Design review of a nanobody against a putative gamma-glutamylcyclotransferase

The target was a putative gamma-glutamylcyclotransferase from Planctomycetia.

Target sequence: MNLFTYGTLMFPEVWQRISIDEFPAQPASLRGYEIYYVKGALYPGIIRTDRDSVVSGLLYVGLDEDTLFELDTYESSFYKRIPVVALTADGTEQECHAYTVPDSRRDLLTDRHWDAVRFRENELEKYLKG

Starting nanobody sequence: EVQLVESGGRLVRTGGSLRLSCAASGDTDSINMVGWFRQAPGKEREVVAEILRDDGTTWHADFVKGRFTISRDNAKNTVYLQMNSLKPEDTAVYYCAAILKNSPGFRYTHWGQGTQVTVSS

All structures and binding changes described here were computed, and none was measured.

The first candidate carried T57->W in the binder's CDR2 (numbering is sequential along each chain). T57 hydrogen-bonded to target K39 and lay against D107 and L108. The mutation compromised predicted affinity for the target. The variant could not be placed with confidence, so its contacts were unknown, but an indole may have been too bulky for a site that suited a small hydroxyl side chain. The starting design remained the baseline.

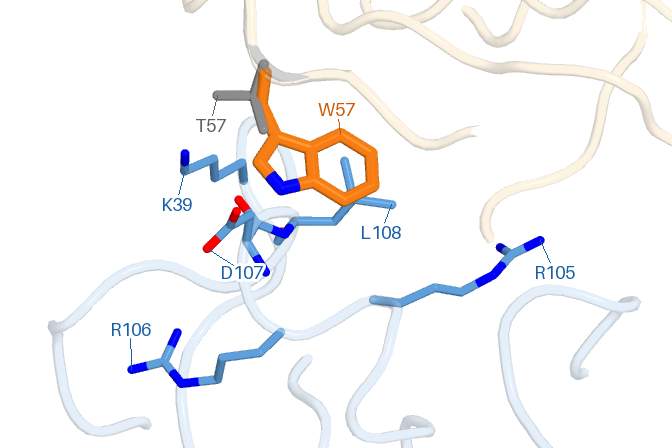
T57->W laid onto the earlier pose near target K39, D107 and L108, with the old side chain gray, the new one orange and target residues blue. These views use one predicted model apiece and draw its polar contacts as dashes; a bond that most other predictions lack is treated as absent in the text.

In CDR3, P104->Y replaced a proline that rested only against target G130. Due to this mutation, the modelled interaction was greatly reinforced. The tyrosine reached target R17, Y74, Y127 and L128 as well as G130, while binder N102 gained a main-chain hydrogen bond with target G40 and contact with L42. The large ring probably covered aromatic and aliphatic surface beyond the reach of proline. Y104 entered the baseline.

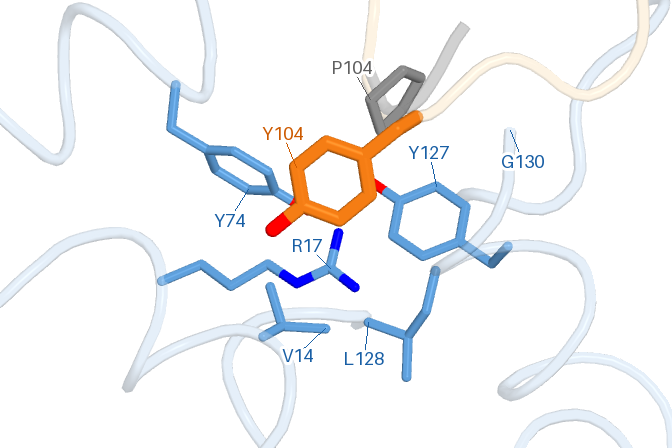
P104->Y with target R17, Y74, Y127, L128 and G130.

W59->T exchanged the CDR2 tryptophan that lay against target R105. The prediction flagged a possible large loss of affinity, and no reliable pose emerged. A broad aromatic face is a good partner for arginine, and threonine was presumably too small to stand in for it. W59 stayed.

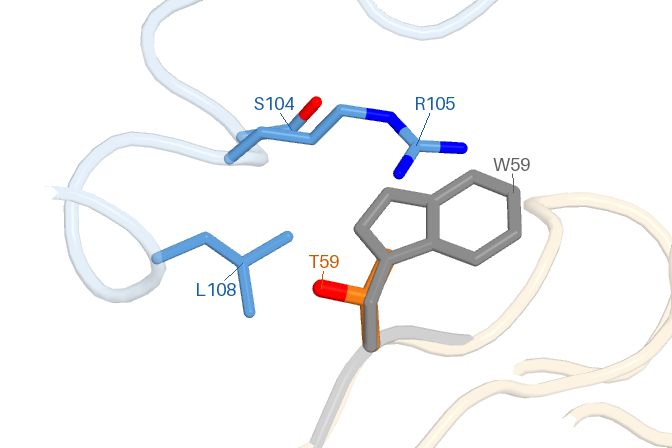
W59->T laid onto the earlier pose beside target S104, R105 and L108.

N102->Y altered the CDR3 asparagine that paired with target G40, backbone to backbone, and touched L42. For this variant, predicted affinity rose relative to the baseline. Y102 kept the hydrogen bond and spread over target G40, A41, L42 and K126. The ring likely added buried surface without disturbing the backbone pairing. The baseline now carried Y102 and Y104.

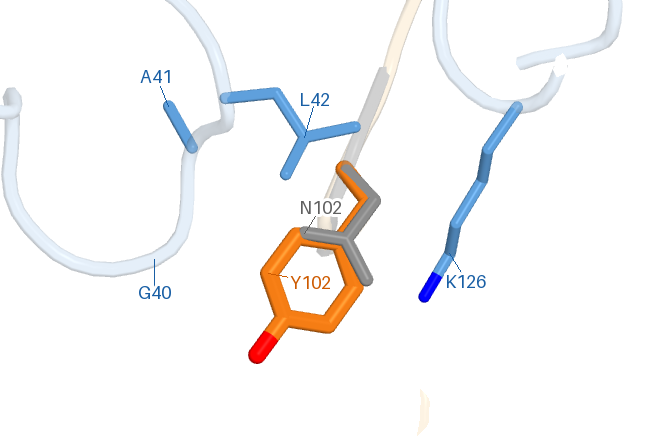
N102->Y with target G40, A41, L42 and K126.

Y104->N put a short amide in place of the binder ring that contacted target R17, Y74, Y127 and L128. The resulting complex was predicted to be much looser than with the baseline. N104 touched only target Y127 and G130. New hydrogen bonds, from its backbone to target Y127 and from the backbone of binder G105 to target Y43, apparently could not make up for the lost packing. Y104 was retained.

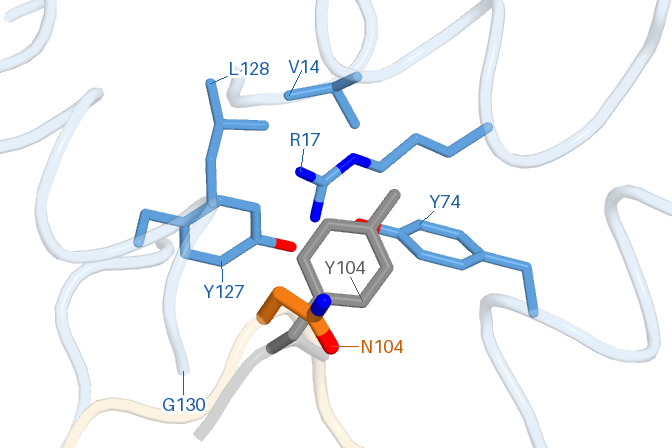
Y104->N with target R17, Y74, Y127, L128 and G130.

L52->W enlarged a CDR2 leucine seated against target K39 and L108. The mutation severely compromised computed affinity. W52 kept both partners and added packing and a hydrogen bond with target D107, and other binder residues picked up target F78 and V38. However, binder M33 lost target L108, binder W59 lost target S104, and binder T57 lost its hydrogen bond to target K39. The indole seemed to make room at its neighbors' expense, and L52 stayed.

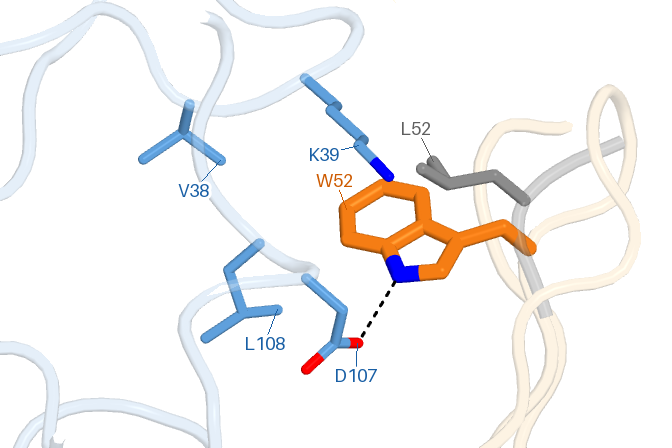
L52->W with target V38, K39, D107 and L108.

F106->G removed the side chain of a CDR3 residue that leaned on target Y43 and F78 and hydrogen-bonded through its backbone to S76. Due to this mutation, the predicted interaction was badly undermined. Glycine only grazed target Y43, F78 and Y79, and the pose shifted. Binder Y102 lost its hold on target G40 and binder W59 left target S104, although Y102 reached target G130 and binder Y104 hydrogen-bonded to target R17. Lost packing and added flexibility probably unseated the loop. The baseline was unchanged.

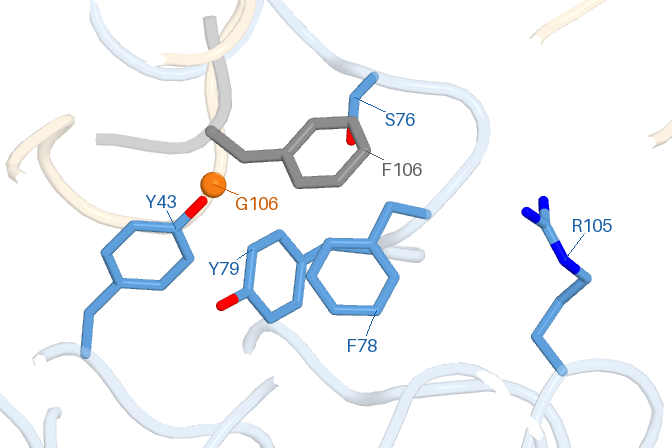
F106->G with target Y43, S76, F78 and Y79.

Y102->D introduced a carboxylate where the binder's tyrosine covered target G40, A41, L42 and K126. For this variant, expected affinity fell relative to the baseline. D102 merely brushed target G130, and the backbone pairing with G40 was gone. Elsewhere, binder T57 gained contact with target L108, and binder Y104 touched target G130 and hydrogen-bonded to the V14 backbone. A short, charged group was likely a poor match for the largely nonpolar G40 to L42 stretch. Y102 was kept.

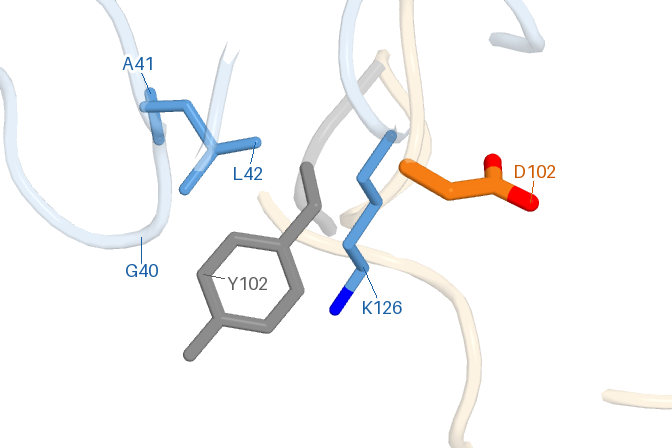
Y102->D with target G40, A41, L42 and K126.

S103->R changed a CDR3 serine that made only glancing contact with target Y43, Y127 and G130. The complex bearing it was predicted to be far looser than with the baseline. R103 settled against target G130, while binder Y104 lost target L128. The long side chain may have disturbed its neighbor, though these small changes did not fully explain so large a drop. S103 stayed.

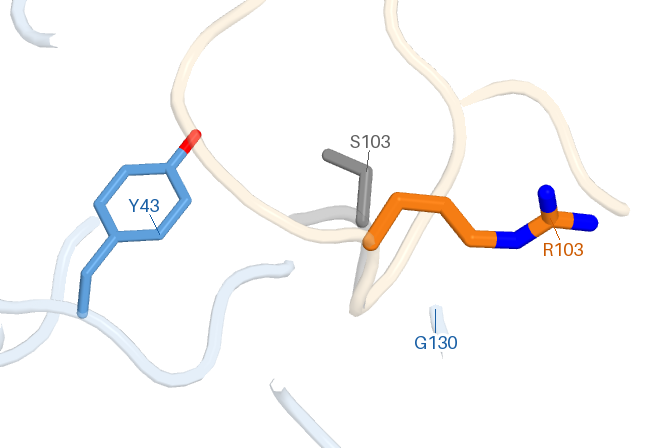
S103->R with target Y43 and G130.

E50->W replaced the CDR2 glutamate that formed a salt bridge with target R105. The mutation sharply compromised predicted affinity, and the model gave no dependable binding pose. Removing the charge partner of R105 and adding bulk were both plausible causes, which this candidate could not separate. E50 was retained.

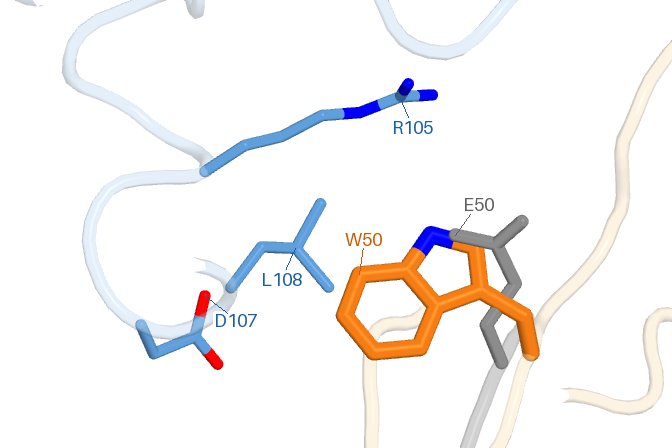
E50->W with target R105, D107 and L108.

F106->P substituted proline for the binder phenylalanine lying against target Y43 and F78, whose backbone bonded to S76. Due to this mutation, the computed interaction was reinforced. P106 preserved those contacts and added target E75 and Y79. Binder M33 also reached target F78, and binder Y104 both touched target V14 and hydrogen-bonded to its backbone. Unlike glycine, proline offers a compact nonpolar ring and restrains the main chain, which probably helped seat the loop among the target's aromatics. P106 joined Y102 and Y104 in the baseline.

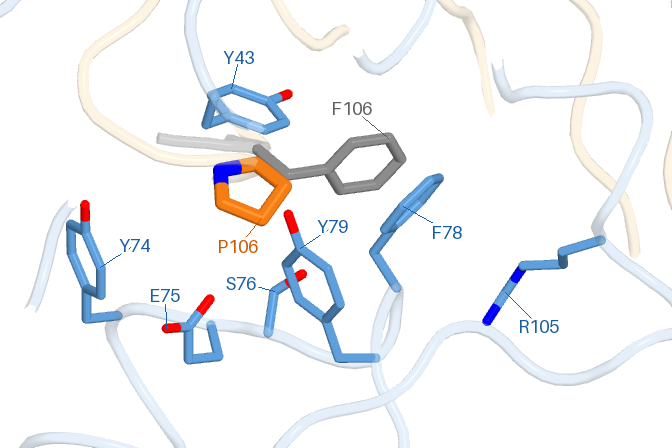
F106->P with target Y43, E75, S76, F78 and Y79.

P106->Q placed a flexible polar side chain where the binder's proline met target Y43, E75, F78 and Y79. The prediction flagged a possible loss of affinity. Q106 hydrogen-bonded to target Y43 and kept the packing with Y43 and F78 and the backbone bond to S76. It gave up E75 and Y79, however, and binder M33 lost target F78. The extra hydrogen bond was apparently worth less than the fit and rigidity of proline, which stayed.

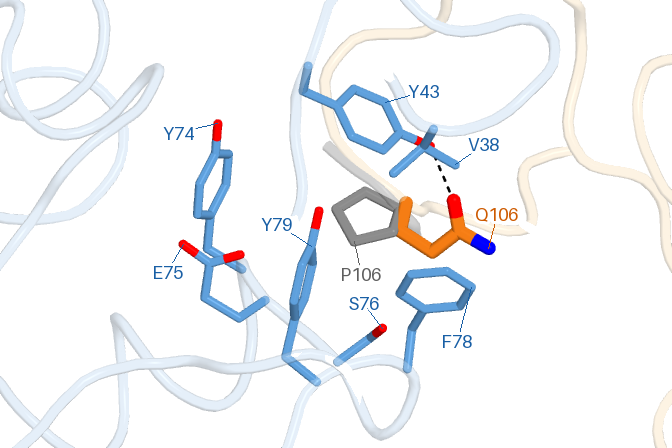
P106->Q with target Y43, E75, S76, F78 and Y79.

I99->Y changed a CDR3 isoleucine that only skimmed target Y43. For this variant, modelled affinity fell relative to the baseline. The tyrosine made no more than marginal contact with target Y43 and F78, and binder M33 came away from F78. The larger ring may have upset nearby packing while supplying little of its own. I99 was kept.

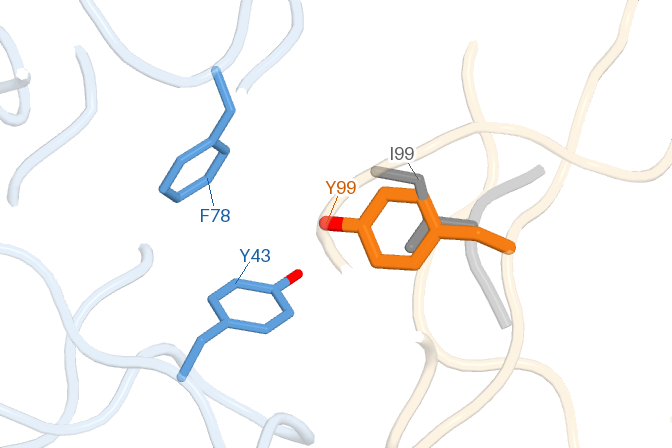
I99->Y with target Y43 and F78.

Y104->V replaced the binder tyrosine that now hydrogen-bonded to the target's V14 backbone and contacted V14, R17, Y74, Y127 and L128. The complex bearing valine was predicted to be looser than with the baseline. V104 reached only target Y127 and G130. Together with the proline and asparagine results, this suggested that the site needed the reach of a large ring and that nonpolar character alone was insufficient. Y104 stayed.

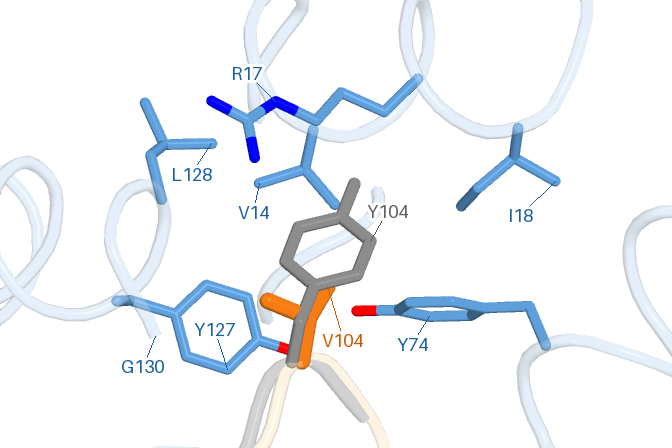
Y104->V with target V14, R17, Y74, Y127, L128 and G130.

G105->K added a side chain to the CDR3 glycine whose backbone hydrogen-bonded to target Y127. The mutation heavily compromised expected affinity. K105 formed a salt bridge with target E75 and lay along Y43 and Y74, but the bond to Y127 disappeared, and binder Y104 lost both its interactions with target V14. Glycine probably allowed a loop shape that mattered more than the added charge pair. G105 was retained.

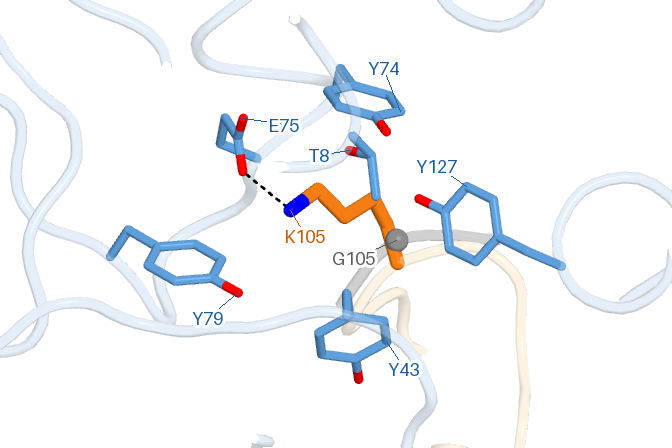
G105->K with target Y43, Y74, E75 and Y127.

The best design in the series combined N102->Y, P104->Y and F106->P. Its interface was modelled with confidence, and its predicted binding was far better than that of the starting nanobody.

Final sequence: EVQLVESGGRLVRTGGSLRLSCAASGDTDSINMVGWFRQAPGKEREVVAEILRDDGTTWHADFVKGRFTISRDNAKNTVYLQMNSLKPEDTAVYYCAAILKYSYGPRYTHWGQGTQVTVSS

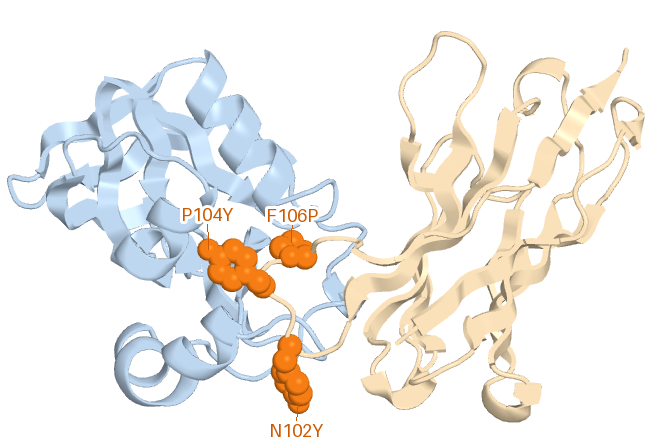
The whole final complex, with the target pale blue, the binder pale orange and the side chains that differ from the start as orange spheres.

The predictions favored a binder whose CDR3 laid rings across the target's nonpolar and aromatic surfaces. Tyrosine at 104 gave the one large gain and, in the final design, spanned target V14, R17, Y74, Y127 and L128. Tyrosine at 102 covered target G40 to L42 and K126 while keeping the backbone pairing with G40. At 106, a compact, rigid proline was preferred against target Y43, E75, F78 and Y79. Between these rings, the small residues S103 and G105 fared much better than long cationic ones.

In CDR2, the predictions favored keeping the acidic E50 and aromatic W59 against target R105, and the moderately sized L52 and T57 against target K39 and L108. Binder D55 formed a salt bridge with target K39, and in CDR1, N32 met target K39 and G40 while M33 met F78 and L108, though none of these three binder positions was varied. The changes to avoid were shrinking binder positions 59, 102 or 104, putting glycine or glutamine at 106, and adding bulky aromatics at 50, 52, 57 or 99. An extra hydrogen bond or salt bridge did not improve predicted affinity when it came at the cost of existing packing.